The target was ribonuclease P protein component 4 from Thermoprotei.

Target sequence: MKRDEREIRDLARQRIKRLLEFAAKVYRVEPRLADRYGELSLLIAKKARLHYPDFLKARVCRKCGAFLVVGFSARVRVKNRGKMKYIAVTCLRCGYTRRYPLKRSAVPPKPWYVLYGEVAGHD

Starting minibinder: GIEEIVEILREMGYSSEEIDEFVEIYREDPKALAEYMLKRFEVEYNIFMKEYDKAREILEGMPESVKKAFAKPLENQ

All structures and changes in binding described here were computed, and none was checked by experiment.

The first mutant, E4K, was predicted to bind worse than the starting design, which remained the template. In the binder's first helix, E4 had formed a salt bridge with target K25. Lysine put a positive charge beside another, a likely source of repulsion, although the mutant could not be placed reliably on the target.

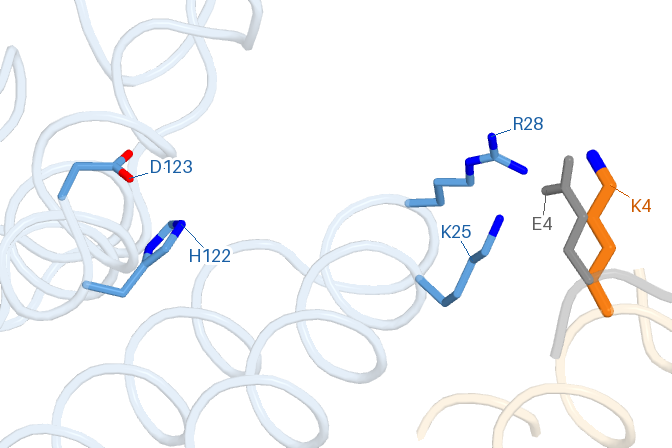
Binder swap E4K near target K25, R28, H122 and D123, with the old side chain gray, the new one orange and target residues blue. Each close-up shows one of several predicted models, with close polar atoms joined by dashes; the description keeps to bonds found in a majority of the models.

Combining M37F and F48P in the third helix decreased predicted affinity sharply. Binder M37 had rested against target F22, and binder F48 against target I8. Proline tends to disrupt helices, and phenylalanine is bulkier and stiffer than methionine, so either swap could explain why no dependable binding mode emerged.

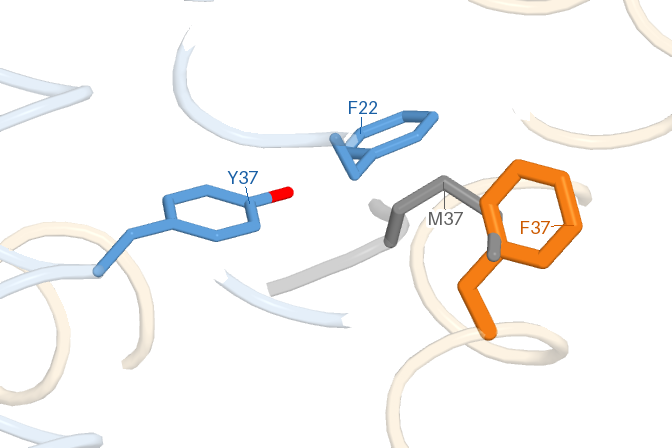
M37F laid onto the template's pose, beside target F22 and Y37.

The mutant carrying I5L and A49 in place of methionine (M49A) came out ahead in the prediction and became the template. In the first helix, binder I5 had touched target K25, whereas L5 lay against target F22; binder I8 and L9 lost their packing on that ring. In the third helix, A49 kept the contact with target K47. Leucine may have fitted the aromatic surface better, but the two swaps were not tested separately.

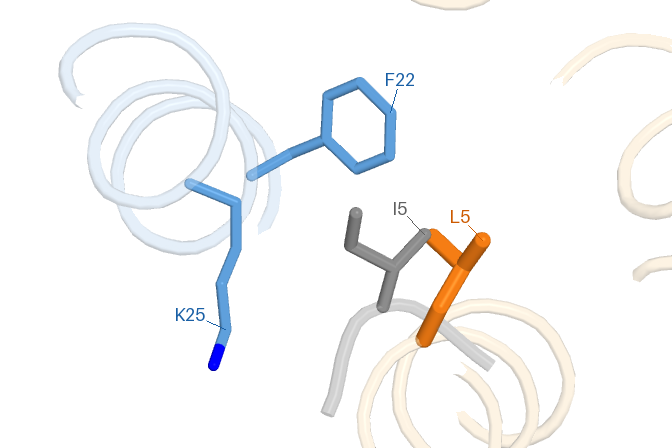
I5L with target F22 and K25.

With L38Y and Y45G in the third helix, the binder was predicted to bind more weakly. Y38 preserved leucine's contacts with target R36 and Y37. Binder Y45, however, had covered target L40, L43 and I44, and glycine only grazed I44. Several other contacts rearranged. Uncovering this hydrophobic patch, with a residue that also loosens helices, was the more plausible cost.

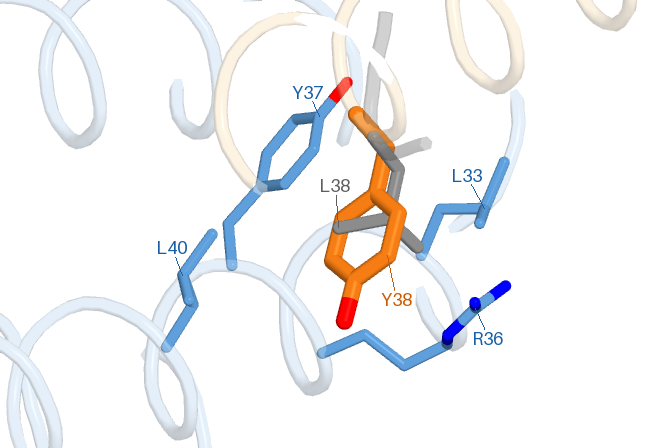
L38Y among target L33, R36, Y37 and L40.

A34L together with E75K was predicted to destabilize the complex greatly. Binder A34, in the third helix, had sat against target V26 with its backbone hydrogen-bonded to target Y37, while binder E75 lay in a loop with no lasting target contact. The mutant's placement was uncertain, but so close an approach may have left little room for leucine.

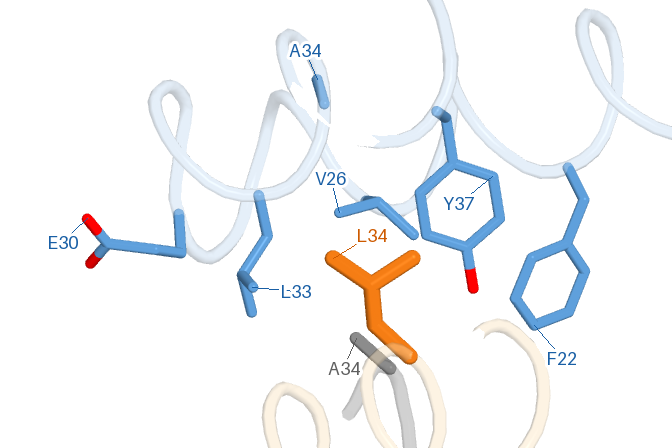
Binder A34L overlaid on the template's pose, with target F22, V26, E30, L33, A34 and Y37.

The single swap M37Q came out far behind in the prediction. Glutamine is about as long as methionine, but it offered a polar amide where a nonpolar thioether had met target F22. No trustworthy pose was found. The result suggested that this position needed hydrophobic character as well as reach.

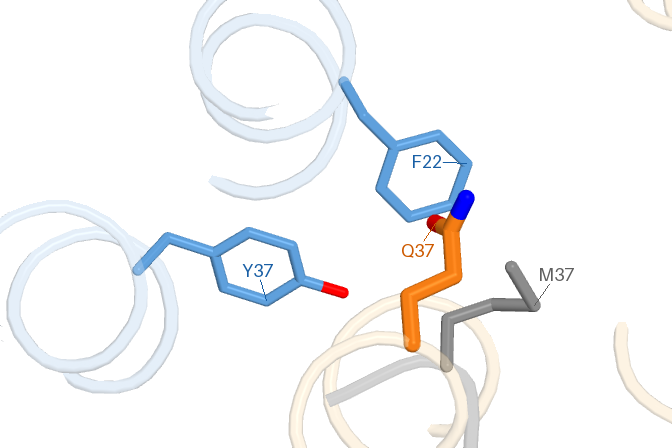
M37Q superimposed on the template's pose, next to target F22 and Y37.

Predicted affinity decreased steeply when I8A was paired with A34S. Binder I8, in the first helix, had leaned on target K25, and alanine removed much of its nonpolar surface. Serine added a hydroxyl where binder A34 had met target V26. Both were possible liabilities, and the modelled complex was too uncertain to distinguish them.

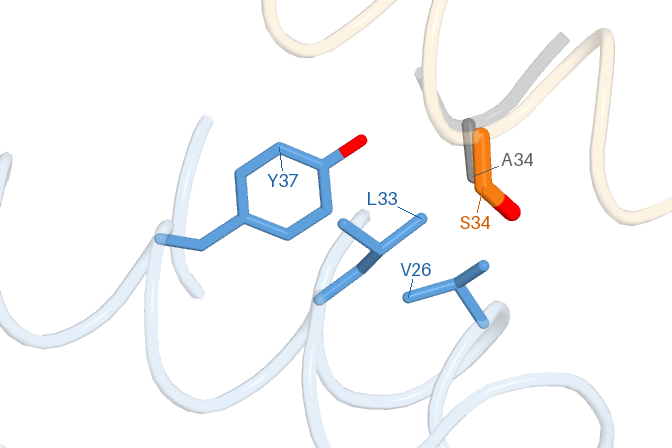
A34S, from the mutant with I8A, near target V26, L33 and Y37.

I8M with A34S was also predicted to bind worse than the template, though less severely. Binder M8 reached target E21, F22 and K25, and S34 retained the contact with target V26 and the backbone hydrogen bond to target Y37. The contacts did not explain the loss. Since this mutant and the previous one shared serine, their difference favored methionine over alanine at position 8.

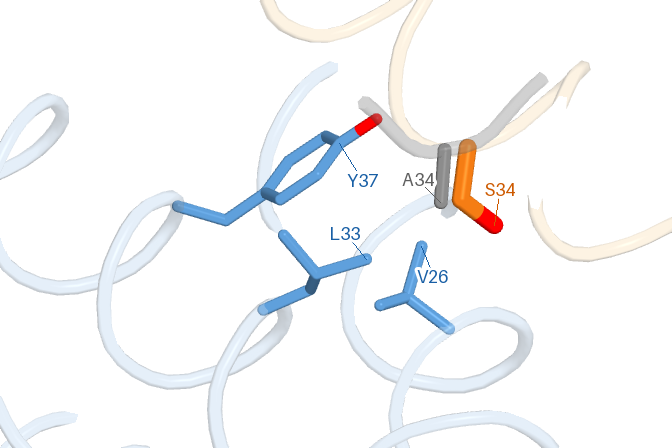
A34S, from the mutant with I8M, near target V26, L33 and Y37.

The mutant with M37D and F48Y was predicted to bind far more weakly. Aspartate brought a short, charged side chain to the position facing target F22. Tyrosine added a hydroxyl to a ring that had contacted target I8, K47 and A48. No clear binding geometry emerged; the aspartate was the stronger suspect given M37Q, but tyrosine could have contributed.

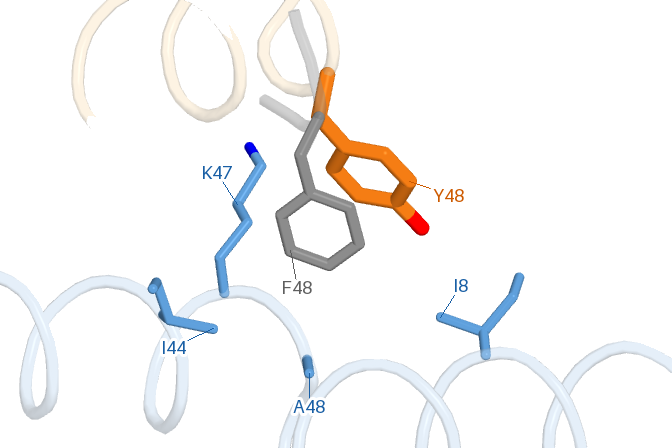
F48Y laid onto the template's pose, with target I8, I44, K47 and A48.

M37F combined with A49N fell far behind in the prediction. The swaps altered the binder's contact points with target F22 and K47, respectively, and the mutant could not be positioned with confidence. Both mutants containing F37 had now fared badly, hinting that hydrophobicity was insufficient without methionine's slender, flexible shape.

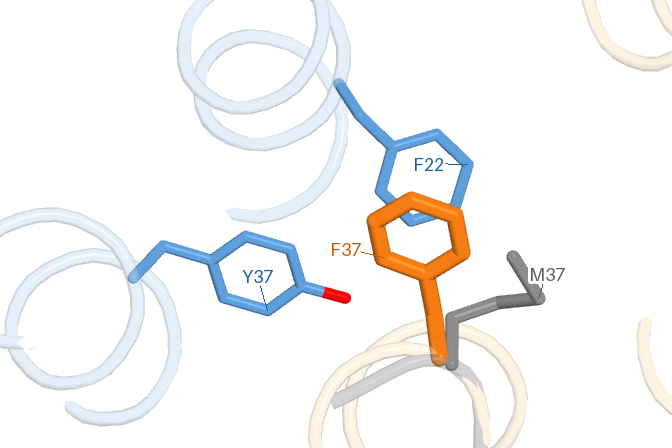
M37F, from the mutant with A49N, overlaid on the template's pose beside target F22 and Y37.

L9I increased predicted affinity, and this mutant became the template. Binder L9, in the first helix, had only brushed target F22, whereas isoleucine packed against it. Neighboring binder I8 regained target E21 and F22, and binder K31 met target V29. The two side chains are isomers, so the gain probably came from a branching pattern that better fitted the ring.

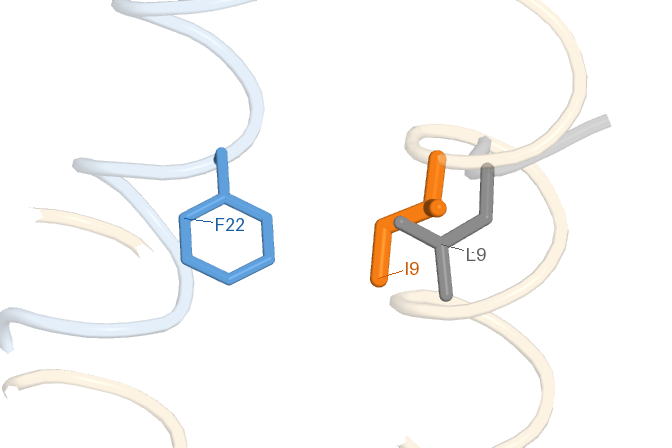
L9I beside target F22.

Restoring isoleucine through L5I while adding A34L was predicted to destabilize the complex severely. Binder L5 had packed against target F22 and K25, but I5 only skimmed target F22 and V26. L34 kept alanine's contacts, yet binder P30 and K31 both lost target V29. The larger residue may have propped the third helix away from the target, compounding looser packing at position 5.

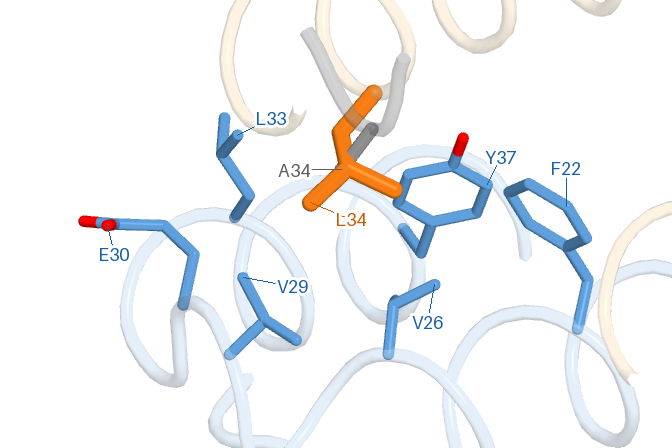
A34L amid target F22, V26, V29, E30, L33 and Y37.

On its own, I9F was predicted to bind much worse. Binder I9 had fitted against target F22, and with phenylalanine there was no convincing pose. Two aromatic rings can pack well, but only given room, and this position appeared to accommodate a compact aliphatic group more readily.

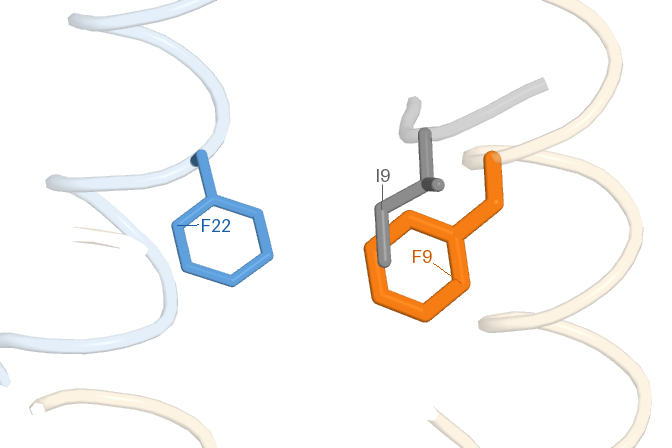
I9F superimposed on the template's pose, beside target F22.

The mutant with L33G and Y45F, both in the third helix, was predicted to bind more tightly and became the template. Binder position 33 made no steady target contact before or after. F45 kept tyrosine's contacts with target L40, L43 and I44 and added K47. Elsewhere, binder I8 gained target R18, binder M12 gained target R15, and the binder's own F22 met target F22. Removing the hydroxyl may have suited the hydrophobic patch, though glycine could also have let the helices settle differently.

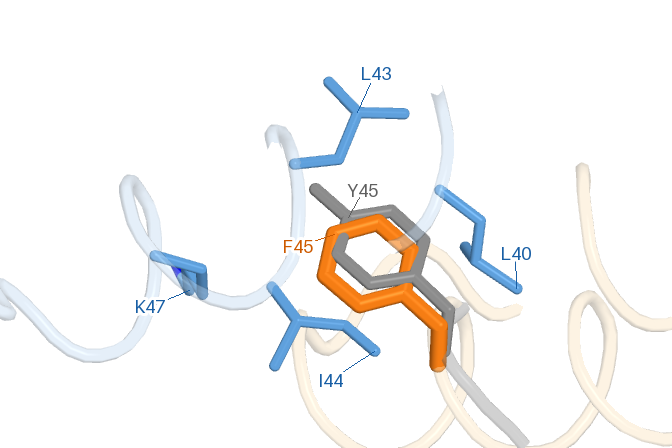
Y45F with target L40, L43, I44 and K47.

E35M left predicted affinity about the same and was not carried forward. Binder E35, in the third helix, had touched target L33 and formed a salt bridge with target R36. Methionine kept only the first contact. Either the bridge contributed little, or nonpolar packing made up for its loss.

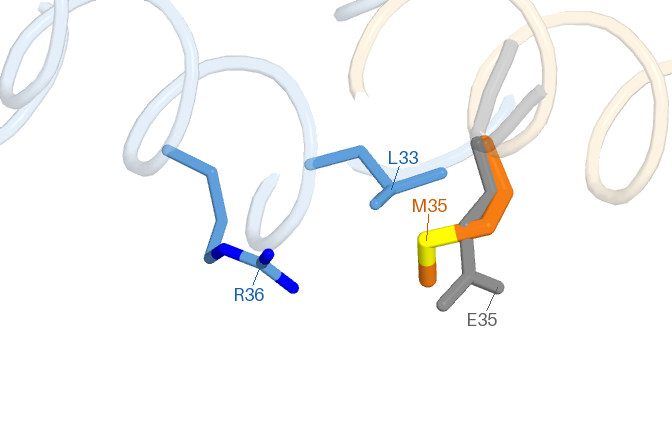
E35M next to target L33 and R36.

I2E with F41L came out roughly level in the prediction, so the template stood. Binder position 2, in the first helix, had no persistent target contact with either residue. In the third helix, F41 had contacted target L19 and Y37, while L41 contacted target L19 and R15; the backbone of binder M12 also gained a hydrogen bond to R15. These exchanges seemed to balance.

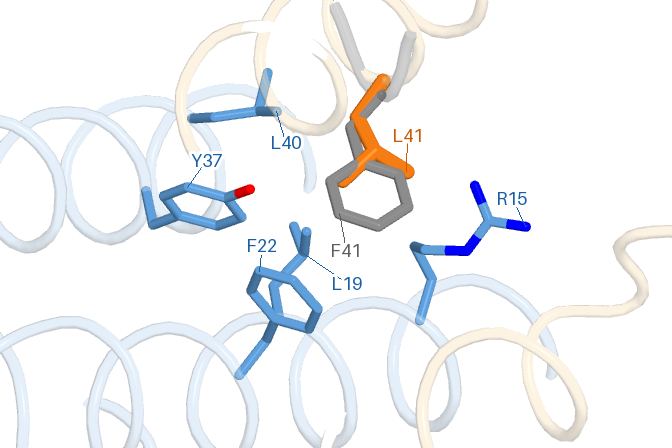
F41L among target R15, L19, F22, Y37 and L40.

The E4Q mutant was predicted to bind about as well as the template and was not adopted. Glutamine still lay against target K25 and replaced the salt bridge with a hydrogen bond. Read alongside E4K on the starting design, this suggested that K25 accepted a neutral polar partner or an acidic one more readily than another positive charge.

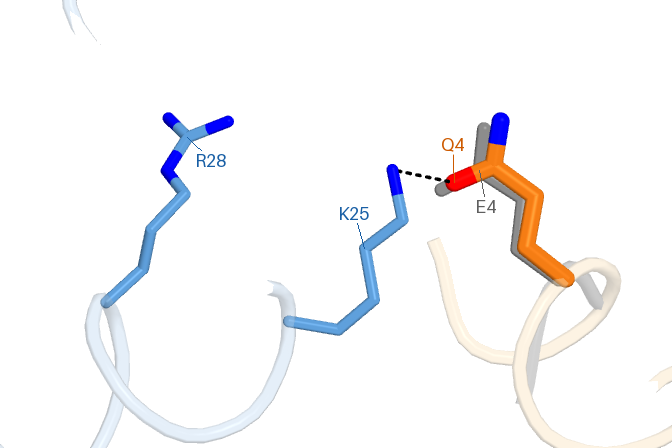
E4Q near target K25 and R28.

The best design carried I5L, L9I, L33G, Y45F and M49A. It was predicted to bind far better than the start, and its interface was modelled with confidence.

Final sequence: GIEELVEIIREMGYSSEEIDEFVEIYREDPKAGAEYMLKRFEVEFNIFAKEYDKAREILEGMPESVKKAFAKPLENQ

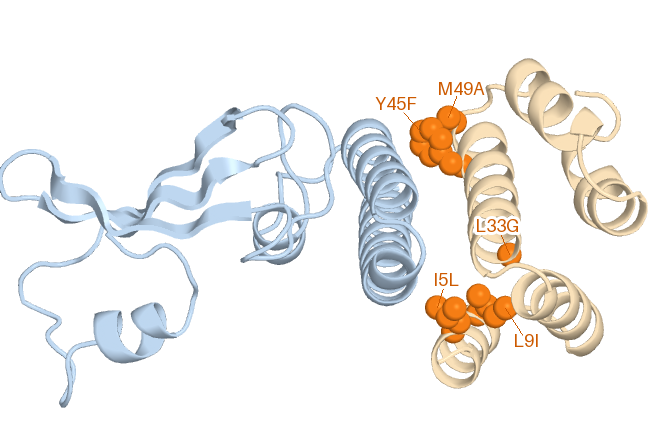
The whole final complex, with the target pale blue, the binder pale orange and side chains that differ from the start as orange spheres.

Taken together, the predictions favored a binder whose first and third helices surrounded target F22 with closely fitting nonpolar side chains: leucine at binder position 5, isoleucine at 9, methionine at 37 and a sizeable aliphatic residue at 8. Single swaps supported the choices at 9 and 37 most directly. At binder position 34, close to target V26 and Y37, they favored alanine, although its replacements were always tested with another swap. A second hydrophobic patch, target L40, L43 and I44, was best served by an aromatic ring at binder position 45, with binder F48 continuing the packing to target I8, K47 and A48. Alanine sufficed at 49.

Around these patches, binder E4, E11 and E44 paired with target K25, R18 and R15, respectively, and binder E35 and E42 with target R36. The bridges at 4 and 35 could each be given up at little predicted cost, and binder position 41 tolerated leucine as well as phenylalanine. The predictions argued against a positive charge at binder position 4, an aromatic ring at 9 and a polar side chain at 37. On the weaker evidence of paired swaps, they also disfavored a ring or a charge at 37, residues larger than alanine at 34, and glycine at 45 or proline at 48.